User: The target is a tail fiber assembly protein from Pseudomonas rustica: APSVTPESQFQVRTELRAAALAAIAPLQYAVDLGIAEEAEAALLNEWKKYVVDLSRIDKKPGWPTEVIWPAIPA

The starting antibody Fv is: VH: QVQLVQSGAEVKKPGASVKVSCKASGYTFTDYLISWVRQAPGQGLEWMGVIFYRGYTNYAQKLQGRVTMTTDTSTSTAYMELRSLRSDDTAVYYCARPDPLAFDVWGQGTTVTVSS VL: DIQMTQSPSSLSASVGDRVTITCRASEDDDILLSWYQQKPGKAPKLLIYATDLLQTGVPSRFSGSGSGTDFTLTISSLQPEDFATYYCQQDDSGYTFGQGTKLEIK

Co-folded model of the target and the binder:
């Protein structure tokens, strides 16, 4: 069974950040080109906030054994 | 390897136009945007605008009306044309690829000198 | 428009020193920051993206941190090849670069 260590939780963060950056890419391109719809720009902001929250995860209560991960934007 | 190769240096007079090319290799040209960034002597970096191969563009407001960006997908080449040149357009002009939040690949730069 | 202010504007340091360069944004808008190195006559080179992610091929002595309006680039043990000008870049509305920090050998 996987153990819960700072290292294992940093790996989870790495995977979550990779997925977030992949979701950000098409939204950021639409904003850069000036063709993003209002909903797309809003979703982009939610994903950026999610990435910011992930960068702080090791400073939150419960690290590393009882981590509360930020909600994935929808 | 991923590479952006730009056309050579240009010397122009005020009122003229310049067209700089940026040839991409080592990646699928149509999957990425191309941005243009310039740097006046001794100054920082200034974003000029961005193009996608299907003709979508977005230009920096201060350059609206003077800049045109185009692509040629058959040669994987982006172009930036700046018209009505002024002496304060003297700069090194770079093409760069956003991916997605930062410019991970840069051309070598093209020096454009505008002098009377 | 978010303005980026770097400090210091120039810095002298010795090989082996720990160096920290800061970048302050005019607004807290959930900014993700990038850092670039530029040597004279060369294009900028991406070091850090998304505030703290190291670009492929960049030495691990470079690191980024920060959030809100205050961001840092750290070089943990300065090497001779690190003498350059460093720029931060914000990813919000319109790309804006800091004015640069020149790092010189002491």

All structures and binding effects here are computed, and none has been tested experimentally.

If L:Y95R were the only change, would predicted binding stay the same? Numbering is sequential within each chain, with H: for heavy, L: for light and no prefix for the target.

Reply: Yes, about the same. In CDR-L3, L:Y95 hydrogen-bonds to D32 and lies against it, while arginine forms a salt bridge there and touches Q28. H:L33 and H:L101 gain contacts, but L:D52 loses its salt bridge to R17, so the changes may cancel. The starting design remains the reference.

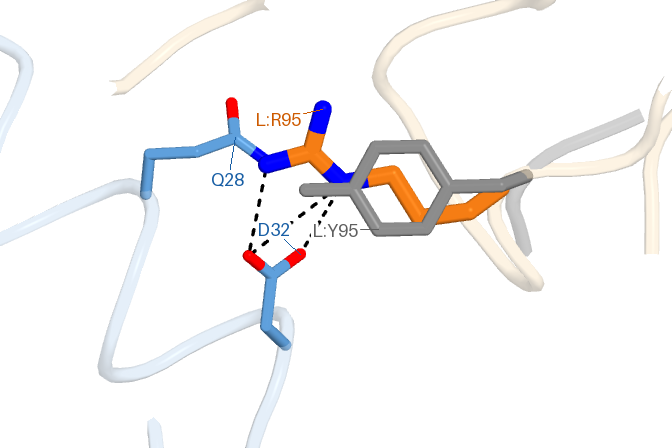
L:Y95R beside Q28 and D32, with the old side chain gray, the new one orange and target residues blue. In every panel, a dashed line is a polar contact in that particular model; the text goes by what most predictions agree on, which may be fewer bonds.

User: Is L:D52K predicted to strengthen or weaken binding?

Reply: To weaken it greatly. The mutation replaces the CDR-L2 aspartate that pairs with R17 with a positive residue. Repulsion is a plausible cause, though the mutant has no reliable pose to show it.

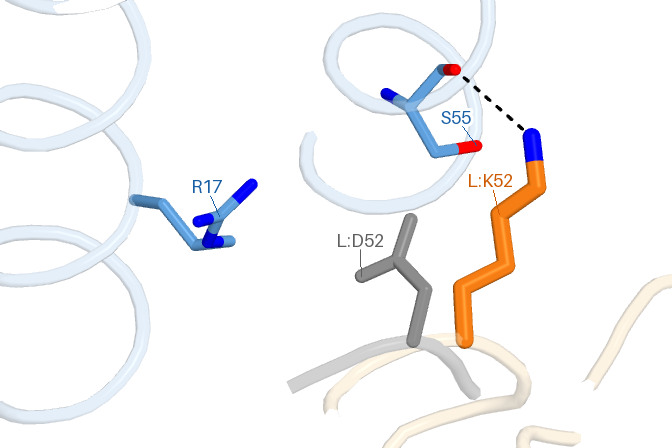
L:D52K with R17 and S55.

User: Characterise the combined effect of H:Y32L, H:I51T, L:L32V and L:L53Q.

Reply: Very unfavourable: predicted binding suffers badly. In the reference, L:L32 rests against K48 and V51, and L:L53 against R17, while the two heavy-chain residues only graze Y29 and L33. Shorter or more polar replacements may weaken that packing, but the mutant cannot be placed confidently and no single mutation can be blamed.

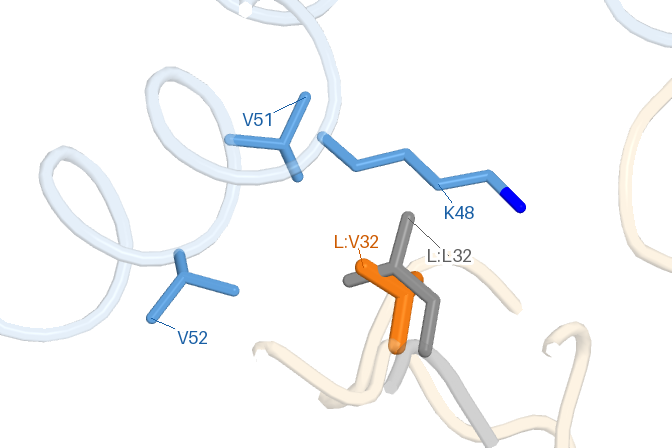
L:L32V with K48, V51 and V52.

User: Should I expect H:D31A to bind better or worse than the reference?

Reply: Neither, it is predicted to be about the same. This CDR-H1 position only brushes Y29 with either side chain, so its charge seems dispensable. The mutation is not kept.

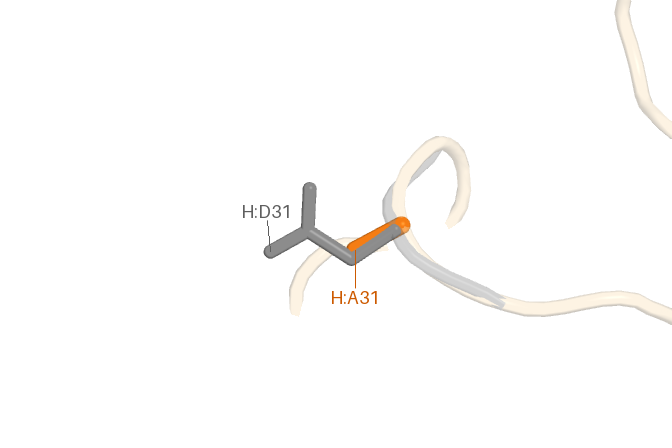
H:D31A, with no target residue close enough to draw.

User: Could H:I51L, H:N58Y, H:L101F and L:I31T together cost the binder some grip?

Reply: Yes, the predicted grip loosens sharply. H:N58 hydrogen-bonds to the D32 backbone and touches L33, and H:L101 fits against I24 and Q28. The other two make only glancing contact. Aromatic rings may crowd those close-fitting sites, but without a trustworthy pose that is conjecture.

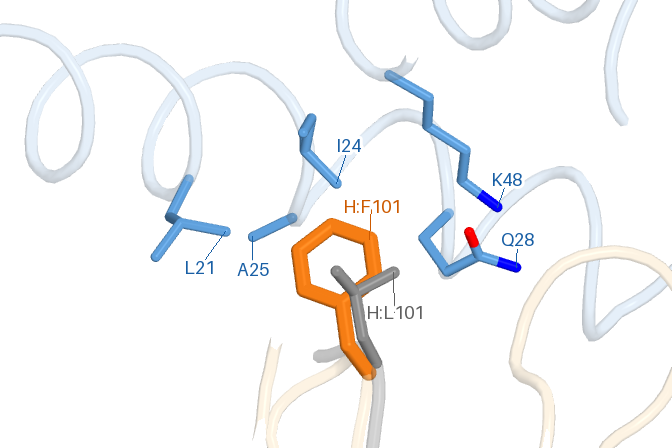
H:L101F laid onto the reference pose, with L21, I24, A25, Q28 and K48.

User: With H:T57S as the only difference, would predicted binding remain the same?

Reply: No, it would increase. Threonine and serine alike scarcely reach L33 from CDR-H2, so direct contact does not explain it. In CDR-H3, H:P98 gains packing on Y29 and H:P100 on Q28, which suggests a subtle resettling. This mutant becomes the reference.

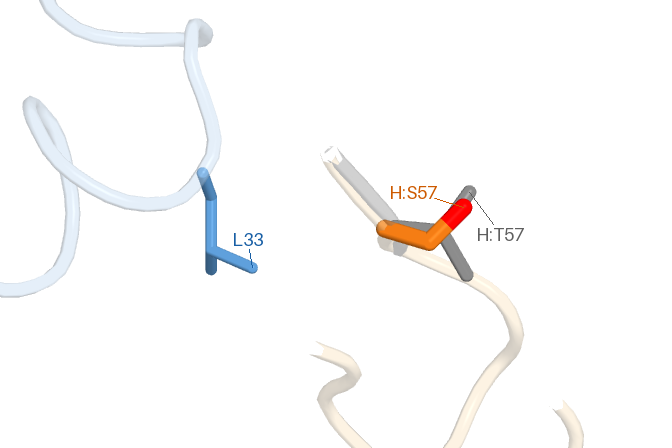
H:T57S near L33.

User: Is L:L53I predicted to strengthen or weaken binding?

Reply: To strengthen it. Both side chains lie against R17 from CDR-L2, and the framework residue L:Y49 now meets L21. Isoleucine's earlier branching may suit this surface better while keeping it hydrophobic. The mutation joins H:T57S in the reference.

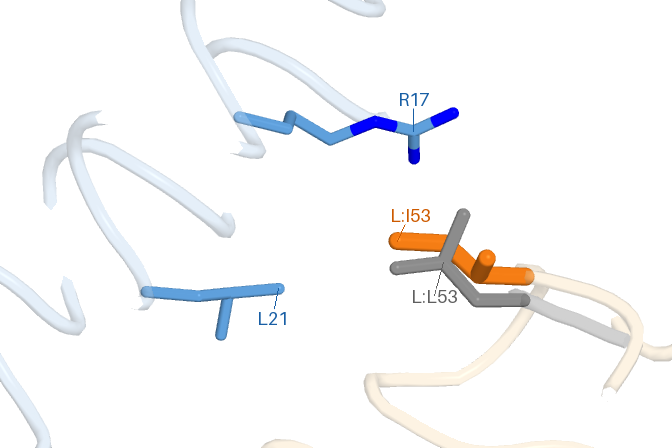
L:L53I with R17 and L21.

User: What is the effect of combining H:L33F, L:Y49A, L:S93A and L:Y95F?

Reply: Strongly unfavourable: modelled binding falls a long way. L:A49 cannot reach L21, and L:F95 lacks the hydroxyl that bonded to D32. H:F33 still contacts Y29 and L33, and position L:93 stays peripheral. H:F52, H:Y56 and H:P98 also lose packing, so the damage may have several sources.

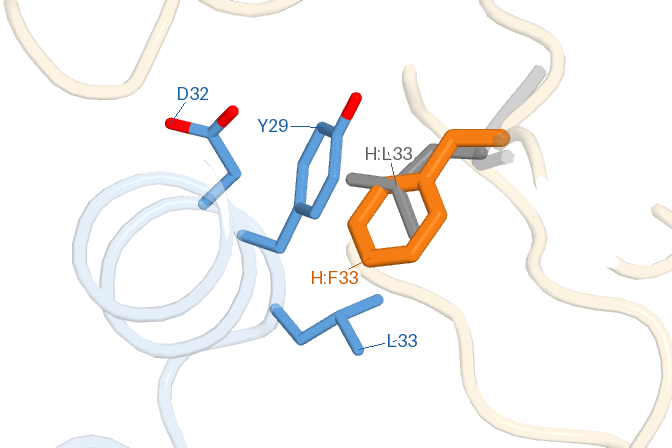
H:L33F with Y29, D32 and L33.

User: Would a mutant with H:F52D, L:D30V, L:D92S and L:Y95R bind better or worse?

Reply: Better, according to the prediction. L:R95 again trades a hydrogen bond to D32 for a salt bridge and reaches Q28. H:D52 keeps the contact with L33, L:V30 gives up K49, and L:S92 comes just within reach of V31 and K48.

Elsewhere, H:L33 gains D32, H:L101 gains L21 and L:I31 gains N45, while H:P98 and L:D91 lose some packing. L:Y95R alone was neutral earlier, so the credit belongs to the set, and all four enter the reference.

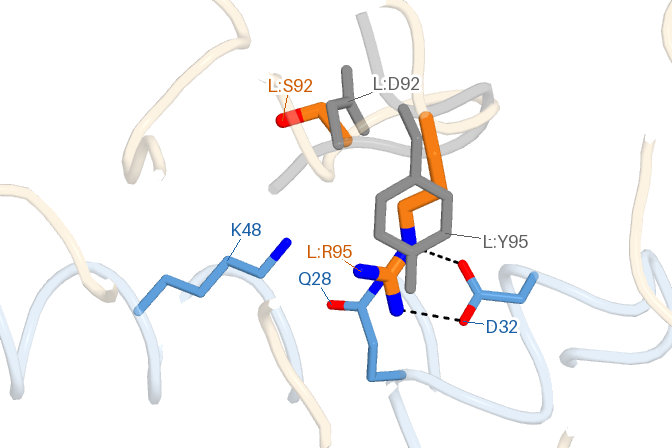
L:Y95R and L:D92S with Q28, D32 and K48.

User: Could L:A50R cost some grip?

Reply: Yes, the predicted grip loosens. Arginine presses on V51, which alanine hardly reached, but the neighbouring L:D52 loses its salt bridge to R17. The contacts of H:L101 with L21 and L:R95 with Q28 also go. A long, positive side chain probably disturbs this part of CDR-L2.

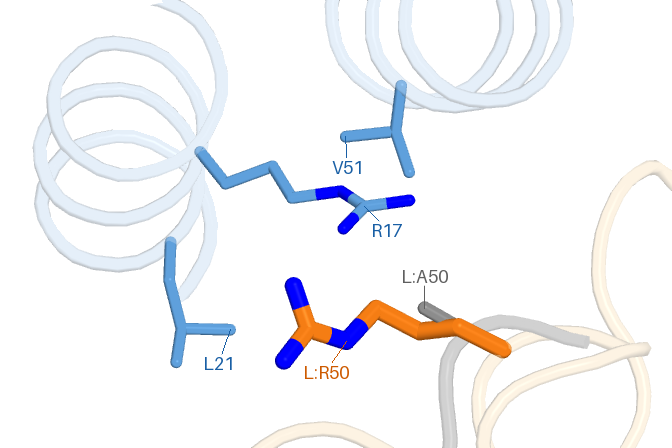
L:A50R with R17, L21 and V51.

User: If only H:V50L differed from the reference, would predicted binding remain the same?

Reply: Yes, essentially. Valine in this CDR-H2 position contacts D32, and leucine adds L33. The larger side chain seems to fit without helping, so valine stays.

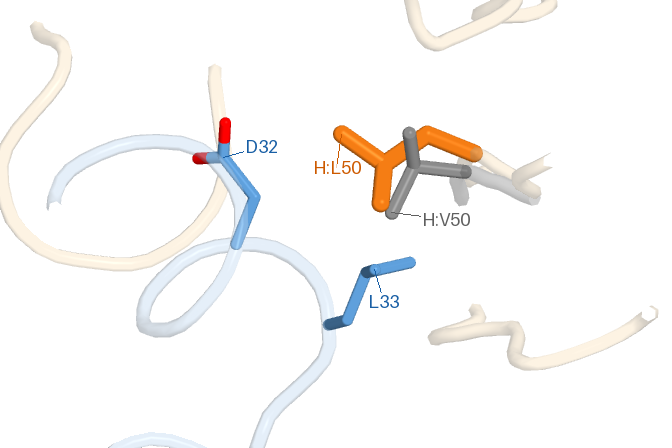
H:V50L with D32 and L33.

User: Are H:Y56D, H:L101Y, L:L32D and L:Y49L together predicted to strengthen or weaken binding?

Reply: To weaken it severely. H:Y56 covered L33 and I35, and L:L32 covered K48 and V51, but the aspartates only skim L33 and K48. H:Y101 keeps L21 and I24 and adds K48, L:L49 loses a faint touch on L21, and H:P100 comes off Y29. Putting charges against hydrophobic surfaces is a likely cost, though no mutation is isolated.

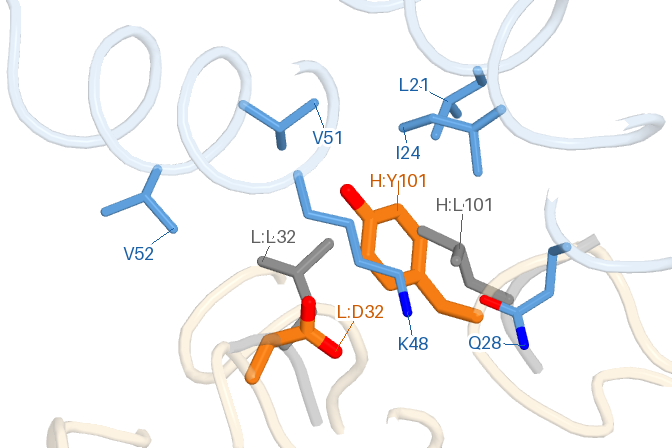
H:L101Y and L:L32D with L21, I24, Q28, K48, V51 and V52.

User: Characterise the effect of L:D91H.

Reply: Unfavourable: predicted binding suffers. Histidine in this CDR-L3 position keeps the backbone hydrogen bond to K48, but loses the salt bridge to it and the backbone bond to Q28. In CDR-L1, L:V30 and L:L32 gain contacts while L:I31 loses its packing. The negative charge beside K48 appears to matter.

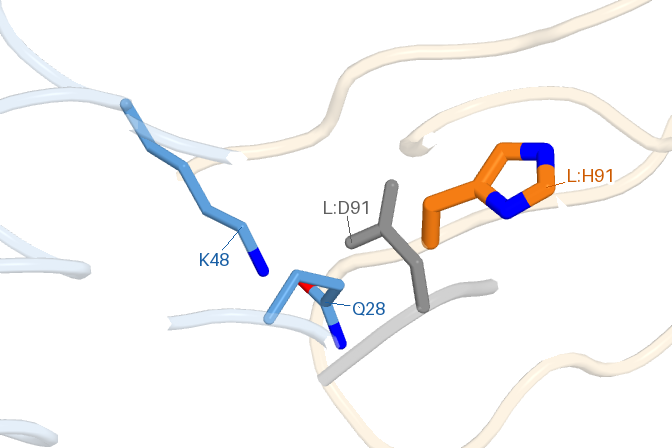
L:D91H with Q28 and K48.

User: Should L:I31S bind better or worse than the reference?

Reply: Worse, in the prediction. Isoleucine reaches from CDR-L1 to N45, K48 and K49, while serine holds no steady contact, probably because it is too small. L:R95 also slips off Q28, and a hydrogen bond gained between L:S67 and R56 does not compensate.

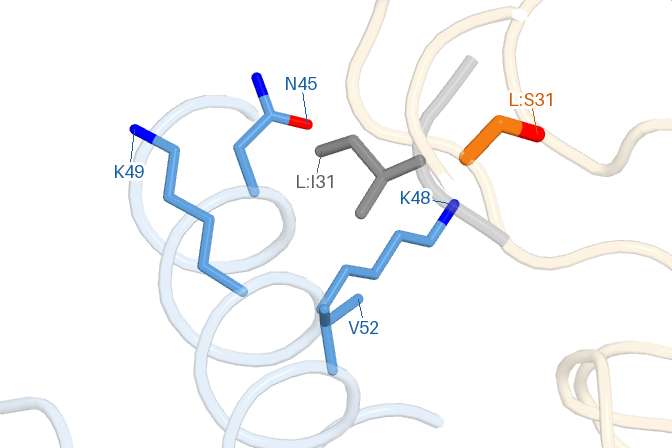
L:I31S with N45, K48, K49 and V52.

User: Could H:Y32F, H:D52N, L:D91L and L:S92V together cost some grip?

Reply: Yes, the predicted grip loosens greatly. L:L91 keeps its backbone bond to Q28 but loses both the hydrogen bond and the salt bridge to K48. L:V92 grazes only V31, the heavy-chain replacements contact Y29 and L33 as before, and H:Y56 leaves I35. The lost charge pair echoes L:D91H, though the other mutations may contribute.

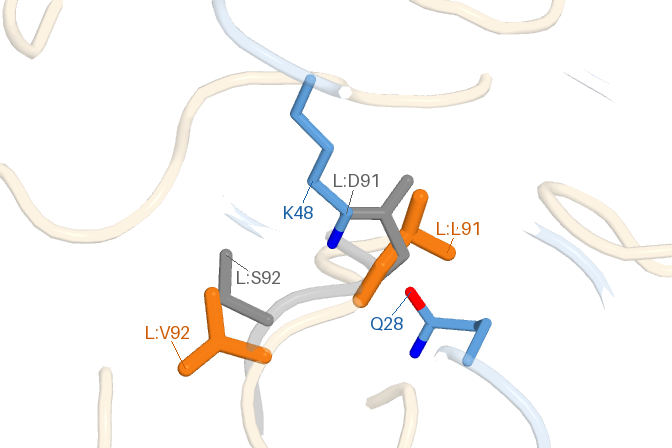
L:D91L and L:S92V with Q28 and K48.

User: Which design is best overall, and what does this target want?

Reply: The last reference, carrying H:F52D, H:T57S, L:D30V, L:L53I, L:D92S and L:Y95R, is predicted to bind far better than the start, in a confidently modelled pose: VH: QVQLVQSGAEVKKPGASVKVSCKASGYTFTDYLISWVRQAPGQGLEWMGVIDYRGYSNYAQKLQGRVTMTTDTSTSTAYMELRSLRSDDTAVYYCARPDPLAFDVWGQGTTVTVSS VL: DIQMTQSPSSLSASVGDRVTITCRASEDDVILLSWYQQKPGKAPKLLIYATDILQTGVPSRFSGSGSGTDFTLTISSLQPEDFATYYCQQDSSGRTFGQGTKLEIK

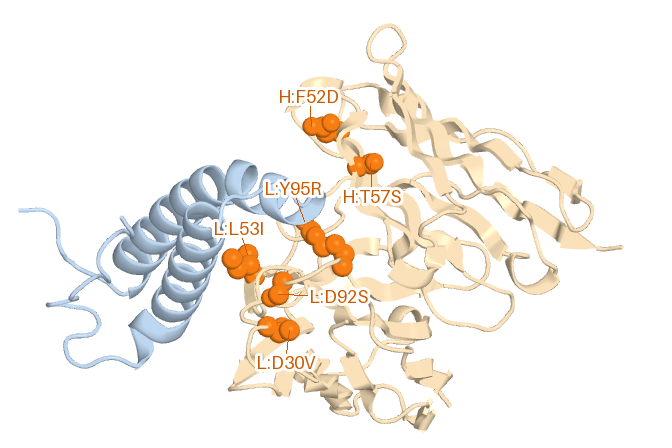
The final complex, with the target pale blue, the binder pale orange and side chains that differ from the start as orange spheres.

The predictions favour charge pairing on a mostly helical surface: aspartate at L:52 for R17, and at L:91 for K48. D32 accepts either tyrosine or arginine at L:95, and its backbone bonds to H:N58.

Around these, they favour nonpolar packing: isoleucine at L:53 against R17 and at L:31 against N45, K48 and K49, with L:L32 on V51. The best design also places H:P100 and H:L101 on L21 and I24, H:L33 on Y29 and L33, and H:Y56 on L33 and I35. Serine is preferred to threonine at H:57, apparently indirectly, while H:31 and H:50 tolerate modest changes.

They disfavour positive residues at L:50 or L:52, losing the acid at L:91, and shrinking L:I31 to serine. Aspartate at H:56 or L:32 and aromatic rings at H:101 are also suspect, though they appear only in combinations.